# Designing a minibinder for a DUF4402 protein from Rheinheimera

The binder covers a mostly β-stranded surface on the target, a DUF4402 domain-containing protein from Rheinheimera. Its first strand pairs with the target's strands, while its helices rest on neighbouring side chains. Every structure and outcome here comes from a prediction model, and no binding was measured.

Target sequence: MSNYNLAALIFVVFFSFYSWPAYGDITVNQQLSFGKIAITSNASVSTTTVRRNGSQQSTNKILVVQSGEPAILQLSNFPIYTTMNLSANTPVSSAMGYGGTEQFTITALDMPASVKTDLAGQATLIIGGTLATSGLGGVYYNEAVYNIYLEIEFSY

Starting binder, 94 residues: SKKKFRLLVSAERVAFTRESLERLADSNDPDALELLEALLEEVEAAAREKFPNGSDDEEEEEDWRELIRLLRRLIRRARSRSGGGRGRARARAR

Co-folded model of the target and the binder:
Amino acid sequence: MSNYNLAALIFVVFFSFYSWPAYGDITVNQQLSFGKIAITSNASVSTTTVRRNGSQQSTNKILVVQSGEPAILQLSNFPIYTTMNLSANTPVSSAMGYGGTEQFTITALDMPASVKTDLAGQATLIIGGTLATSGLGGVYYNEAVYNIYLEIEFSY
Amino acid sequence: SKKKFRLLVSAERVAFTRESLERLADSNDPDALELLEALLEEVEAAAREKFPNGSDDEEEEEDWRELIRLLRRLIRRARSRSGGGRGRARARAR
Repeated sequence: MSNYNLAALIFVVFFSFYSWPAYGDITVNQQLSFGKIAITSNASVSTTTVRRNGSQQSTNKILVVQSGEPAILQLSNFPIYTTMNLSANTPVSSAMGYGGTEQFTITALDMPASVKTDLAGQATLIIGGTLATSGLGGVYYNEAVYNIYLEIEFSY
Repeated sequence: SKKKFRLLVSAERVAFTRESLERLADSNDPDALELLEALLEEVEAAAREKFPNGSDDEEEEEDWRELIRLLRRLIRRARSRSGGGRGRARARAR
């Protein structure tokens, strides 16, 4: 009886000690936005890039009417002094727009290869990206909000 | 250790093509004219920021001028379709 109770106690303590705590919180302090753009032709692919430093440049037939901004993420409750490697699942396309609009694609992110947490288990991550048009002439982009879901993997 | 985080990254915003602007201008939307006028103001301000001295990339500058000309044409057309906005003078007694 006592040996079974001791073994059960040790298992419970060991299992509780190895419980799976929730690692890391990520707060979005600023969304990645490409601003307000005009597309003067969709006969070929056009791009606009928001960089981590906040600058924005376009190619081909995108005019930036109002600048976008990079994403700003606050990482907290991670292990202290830990280097985390970053990757993303680009390219990723927007959801289909209302009224049969063509999709935008995030072709790449502008983010560091890794980020290191500080003595408080925190870090700030700034992410730019590149948005591309389809280049399929005869399709339309309407005034709309285009939302894109990204997956970012942290390896540490 | 690995952690996956799904982030909604908003790729906003307004995208205009010639075709979408023409549909807006030709629509029966009572707000269409106001939207076109607001857009023209924004586009003109952005162009002034890019070309304060009026010379740089000739192709980009021409694309900006073409957009401005298009918006001005569409606004003029939309104003005509809305009936001018001037109320008919009240009929006089005979």

Each round alters the binder and is compared with the best design so far, initially the starting one.

## Round 1: histidine in place of Lys3, valine in place of Ala11, phenylalanine in place of Trp64

Lys3 touches target Gly24 and Phe78, Ala11 pairs backbones with target Tyr146, and Trp64 covers target Leu63, Val64 and Val65. In which direction does this push predicted binding? Downward, so the starting design stays.

His3 meets target Tyr23 and Tyr156, but Val11 lacks the backbone bond and Phe64 reaches only Leu63. Either loss might contribute.

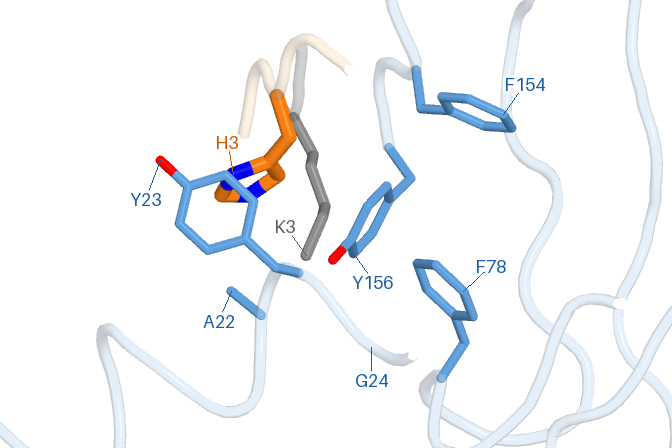
Histidine in place of Lys3 near target Tyr23, Gly24 and Phe78, with the old side chain gray, the new orange and the target blue. Dashes in these pictures mark polar contacts in a single prediction; a bond that most other predictions lack is treated as absent in the text.

## Round 2: histidine in place of Lys3, valine in place of Ala11, proline in place of Glu12

Lys3 and Ala11 start as before, and Glu12 pairs backbones with target Gly35. Does this make a better binder in the model? Yes, it does, and all three substitutions carry forward.

Val11 keeps the bond to target Tyr146 and nestles against it and Leu131, plausibly burying more nonpolar surface. Pro12 makes little contact. The difference from round 1 could come from adding proline or keeping Trp64.

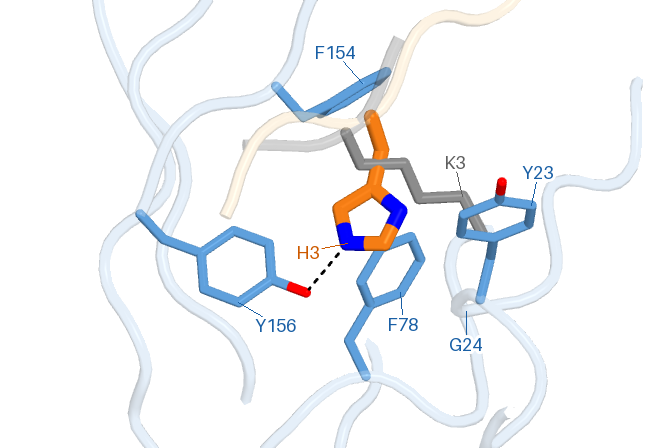
Histidine in place of Lys3, with target Tyr23, Gly24 and Phe78.

## Round 3: valine in place of His3, isoleucine in place of Thr17, histidine in place of Leu67

His3 leans on target Tyr23, Thr17 hydrogen-bonds to target Tyr141's backbone, and Leu67 grazes target Ala38 and Leu63. Is this binder predicted to be stickier? No, far less sticky, and it is dropped.

The model cannot place it reliably, leaving no contacts to explain the result.

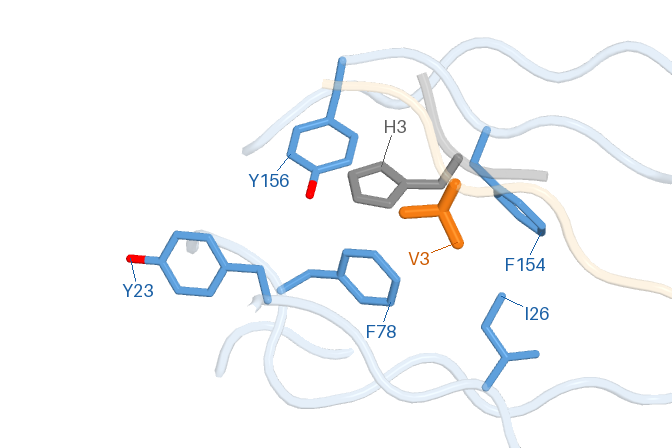
Valine in place of His3, with target Tyr23, Phe154 and Tyr156.

## Round 4: phenylalanine in place of Arg13

Arg13 lies against target Val145. In which direction does the substitution push predicted binding? Sharply upward, giving a new best design so far.

Phe13 settles among target Phe34, Phe104, Leu131, Tyr146 and Ile148. The binder's strand slides by two residues, so Phe13 takes over Val11's backbone bond to Tyr146, and Val11 pairs with Ile148. The ring probably anchors this alignment by filling a hydrophobic pocket unsuited to charged arginine.

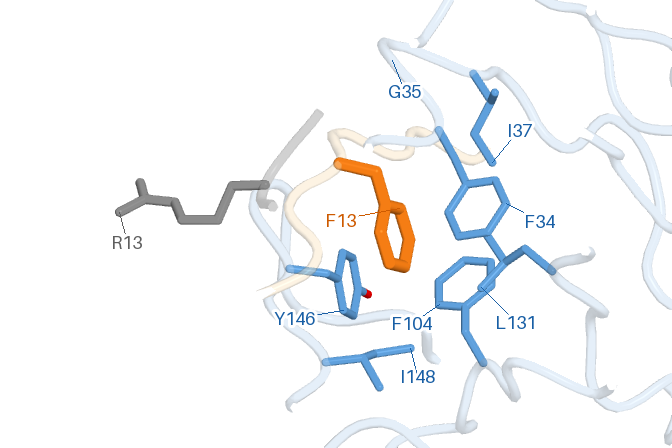
Phenylalanine in place of Arg13, with target Phe34, Phe104, Leu131 and Tyr146.

## Round 5: aspartate in place of Glu42

Glu42 forms a salt bridge with target Lys36. Does the shorter acid make a better binder? No, it is predicted to be about the same, and Glu42 stays.

Asp42 keeps the bridge and hydrogen-bonds to target Gln66. Either acid apparently serves.

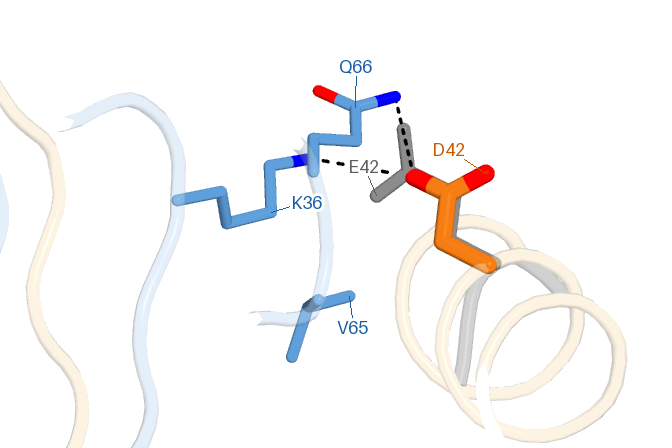
Aspartate in place of Glu42, with target Lys36 and Gln66.

## Round 6: aspartate in place of Glu60

Glu60 just brushes target Leu63. Does this make the binder stickier? No, about equally sticky in the model, so Glu60 remains.

Asp60 has no lasting contact with the target, but there was probably little to lose.

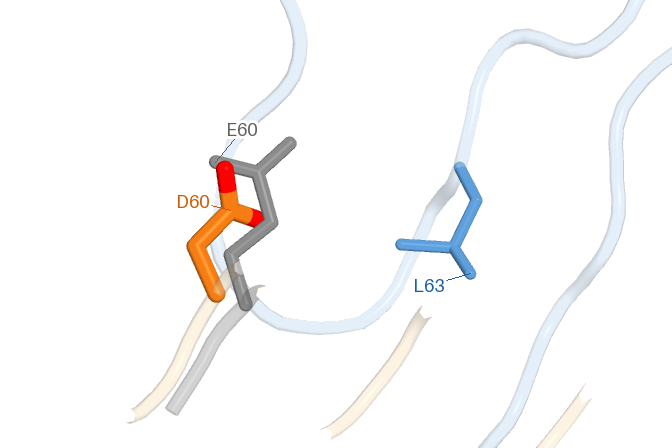
Aspartate in place of Glu60, with target Leu63.

## Round 7: proline in place of Phe5, alanine in place of Pro12, isoleucine in place of Val14, valine in place of Phe16

On the target, Phe5 touches Ile26, Phe78, Met84 and Phe154, Pro12 touches Gln31 and Ser33, and Val14 and Phe16 flank Lys36. In which direction does this push predicted binding? Downward, and the set is discarded.

Pro5 reaches only target Phe154 and Tyr156, Ala12 loses its packing, and Val16 trades Lys36 for Ala38 and Glu143. Ile14 behaves like valine. The smaller side chains may cover less surface, though none is tested alone.

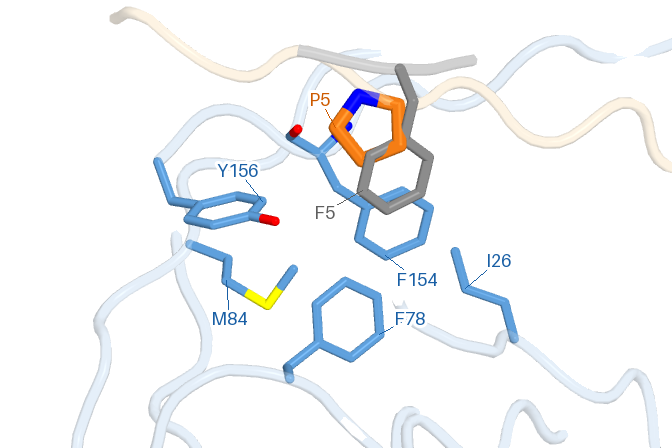
Proline in place of Phe5, with target Ile26, Phe78 and Phe154.

## Round 8: proline in place of Val11, glutamate in place of Phe13, phenylalanine in place of Trp64

Val11 sits among target Leu32, Phe34, Ile106 and Leu150, Phe13 fills the pocket, and Trp64 covers target Leu63 to Val65. Is the predicted result a better binder? No, a much worse one, which is set aside.

The binder shifts, and Glu13 forms a salt bridge with target Lys36 outside the pocket. Pro11, lacking a backbone NH, no longer pairs with target Ile148, and Phe64 touches only Leu63. Disrupting the strand's hydrophobic anchors is the likely cost.

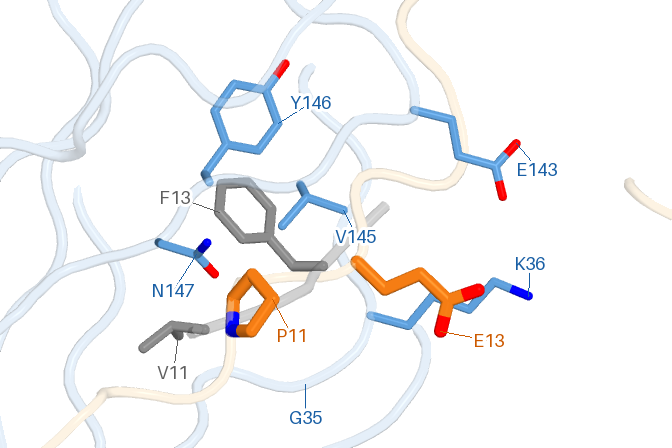
Glutamate in place of Phe13 and proline in place of Val11, with target Lys36, Val145 and Tyr146.

## Round 9: leucine in place of Phe5, isoleucine in place of Val14, tyrosine in place of Glu59

Phe5 occupies the patch around target Phe78, Val14 touches target Lys36 and Val145, and Glu59 makes a salt bridge with target Lys61. Does this make the binder stickier? No, it is predicted to be far less sticky, and nothing is kept.

Leu5 exchanges target Ile26 and Met84 for Tyr23, Ile14 loses Val145, and Tyr59 finds no steady partner. The missing salt bridge may matter, but the substitutions cannot be separated.

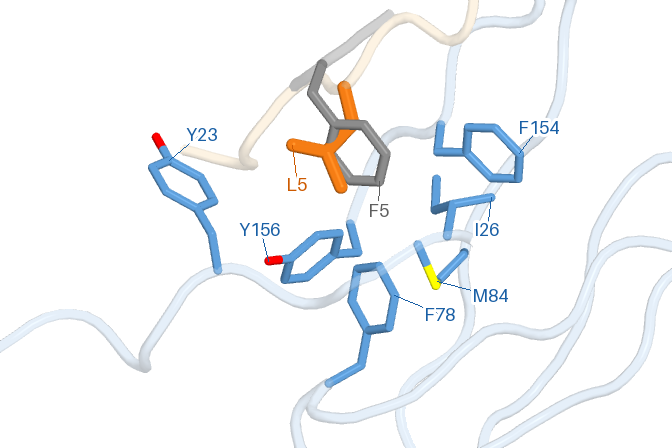
Leucine in place of Phe5, with target Tyr23, Ile26 and Phe78.

## Round 10: arginine in place of Lys4, leucine in place of Phe13, tyrosine in place of Phe16, leucine in place of Glu60

Lys4 lies on target Glu153 and Ser155, and Phe13 in the pocket. Phe16 meets target Lys36, while Glu60 skims target Leu63. In which direction does this push predicted binding? Nowhere; it stays about put, and nothing carries forward.

Leu13 retains most pocket contacts, suggesting that a branched hydrophobic side chain can stand in for the ring. Arg4 gains a salt bridge with target Glu153 and Tyr16 reaches Ala144, which could mask a cost. Leu60 remains peripheral.

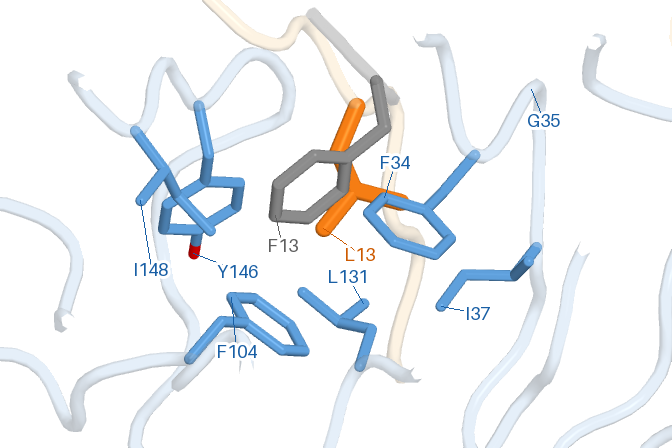
Leucine in place of Phe13, with target Phe34, Phe104 and Tyr146.

## Round 11: methionine in place of Phe13

Phe13 is wedged among target Phe34, Phe104 and their neighbours. Does methionine make a better binder? No, a far worse one by prediction, so Phe13 stays.

Met13 only grazes target Gly35, losing both the pocket and the backbone bond to Tyr146. Being hydrophobic seems insufficient: this flexible, unbranched chain may fit less snugly than phenylalanine or leucine.

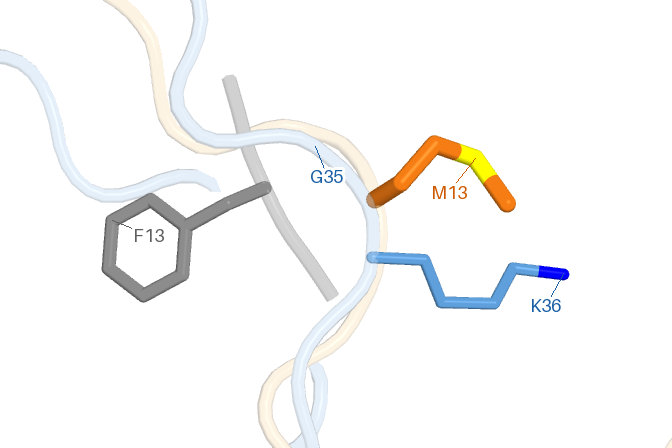
Methionine in place of Phe13, with target Gly35 and Lys36.

## Round 12: phenylalanine in place of Leu8, asparagine in place of Ser10, alanine in place of Phe13, glutamine in place of Ala15

Leu8 rests on target Tyr149, and Ser10 hydrogen-bonds to target Asn147. Phe13 and Ala15 both touch target Phe104 and Tyr146. Is this binder expected to be stickier? No, much less sticky, and it is abandoned.

The binder moves. Phe8 still meets target Tyr149, but Asn10 loses its hydrogen bonds, Ala13 leaves the pocket, and Gln15 scarcely engages. Alanine is probably too small to anchor the strand, though the other substitutions may contribute.

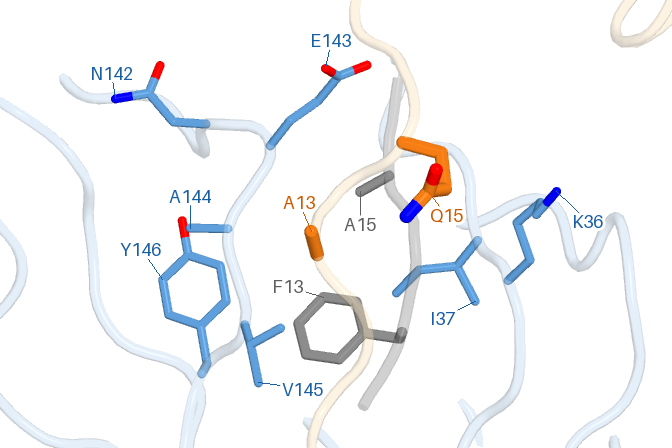
Alanine in place of Phe13 and glutamine in place of Ala15, with target Ile37, Ala144 and Tyr146.

## Round 13: glutamate in place of Lys4, tryptophan in place of Ala15, tryptophan in place of Thr17

Lys4 neighbours target Glu153, Ala15 tucks against target Ile37, Phe104 and Tyr146, and Thr17 brushes target Ile39. In which direction does this push predicted binding? Steeply downward, so none is adopted.

The binder shifts, putting Trp15 on target Ala38 and Glu143, and Trp17 on Thr40. Glu4 approaches the target's negatively charged Glu151 and Glu153. Repulsion and excess bulk in alanine's niche are both plausible causes.

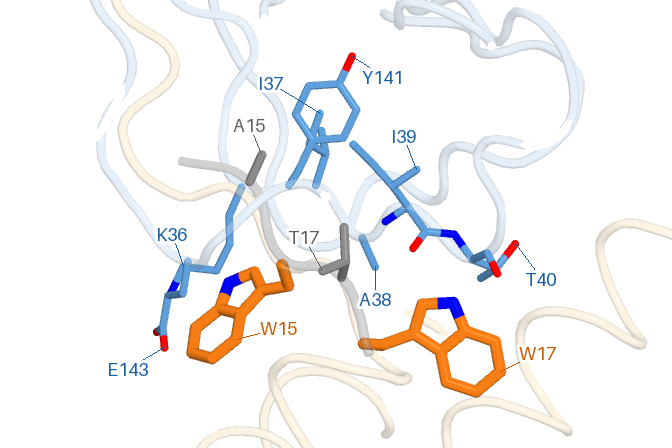
Tryptophan in place of Ala15 and of Thr17, with target Ala38, Thr40 and Glu143.

## Round 14: threonine in place of His3, histidine in place of Lys4, serine in place of Arg6, lysine in place of Leu8

On the target, His3 touches Tyr23 and Tyr156, Lys4 touches Glu153 and Ser155, Arg6 forms salt bridges with Glu151 and Glu153, and Leu8 touches Tyr149. Does this make a better binder? No, the prediction is much the same, and the old residues remain.

Thr3 preserves histidine's contacts, His4 makes little contact, Ser6 loses the bridges, and Lys8 adds target Glu151. These side chains appear replaceable, although effects may cancel.

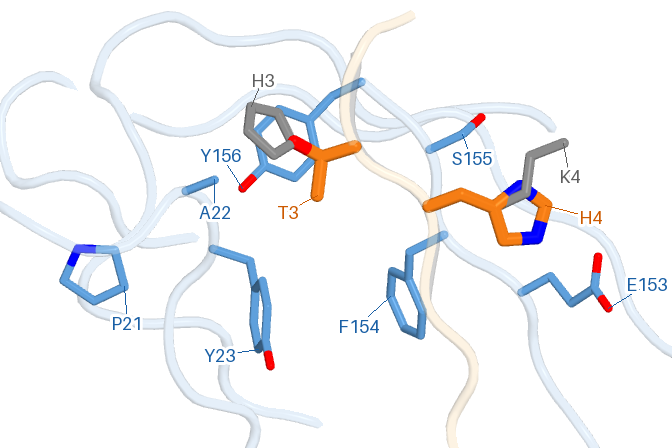
Threonine in place of His3 and histidine in place of Lys4, with target Tyr23, Glu153 and Tyr156.

## Round 15: leucine in place of Glu60

Glu60 lies at the edge of target Leu63. Does leucine make the binder stickier? No, about equally sticky in the model, and Glu60 stays.

Leu60 likewise only skims Leu63, so the position is probably too peripheral to matter.

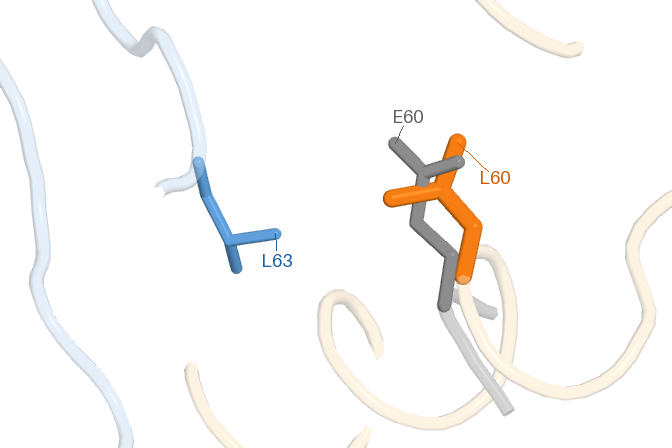
Leucine in place of Glu60, with target Leu63.

## Round 16: leucine in place of Phe5, serine in place of Thr17, arginine in place of Leu35, phenylalanine in place of Trp64

Phe5 contacts the patch around target Phe78, Thr17 grazes target Ile39, Leu35 has no regular partner, and Trp64 covers target Leu63 to Val65. In which direction does this push predicted binding? Upward, and all four substitutions are kept.

Ser17 hydrogen-bonds to target Tyr141's backbone, and Arg35 forms a salt bridge with target Glu143. Leu5 meets target Tyr23 and Phe78, and Phe64 only Leu63. Since both also appear in poorer designs, the new polar contacts are the likelier explanation, though neither is isolated.

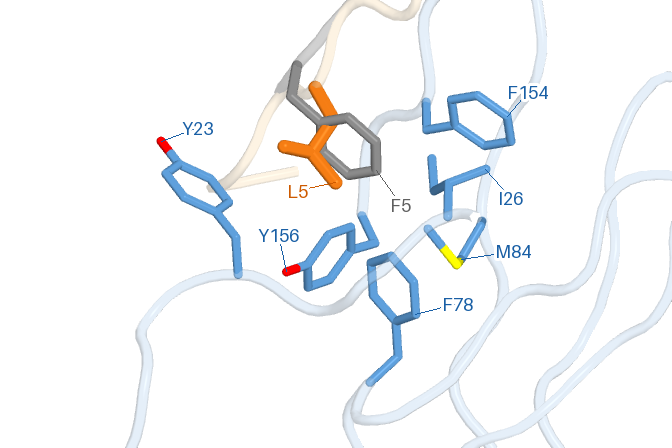
Leucine in place of Phe5, with target Tyr23, Ile26 and Phe78.

## The resulting design

The overall best comes from round 16 and retains the substitutions of rounds 2 and 4. Its interface is confidently modelled, and it is predicted to bind far better than the starting binder.

Final sequence: SKHKLRLLVSVPFVAFSRESLERLADSNDPDALERLEALLEEVEAAAREKFPNGSDDEEEEEDFRELIRLLRRLIRRARSRSGGGRGRARARAR

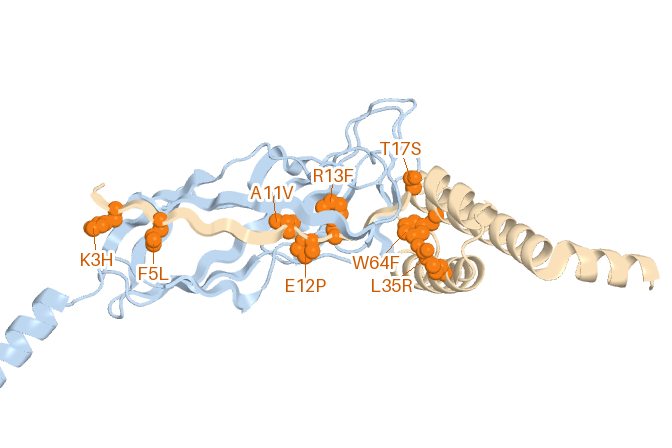
The whole final complex, with the target pale blue, the binder pale orange and side chains that differ from the start as orange spheres.

## What this target wants

The predictions favor a binder strand paired with target Ala144 to Tyr156 on one side and Gly35 to Ile39 on the other. The clearest preference is phenylalanine at binder position 13, in the pocket around target Phe34, Phe104 and Tyr146. Leucine seems tolerated there, whereas methionine, arginine, glutamate and alanine all miss the pocket. Valine at binder position 11 and a small residue at 15 complete this hydrophobic core, with phenylalanine or leucine at 5 farther along.

With less certainty, the predictions favor a hydroxyl at binder position 17, a positive charge at 35 facing target Glu143, and acids at 42 and 59 near target Lys36 and Lys61. Binder position 60 matters little. Proline at 5 or 11, bulk at 15 or 17, and an acid at 4 appear only in poorer combinations and are best avoided.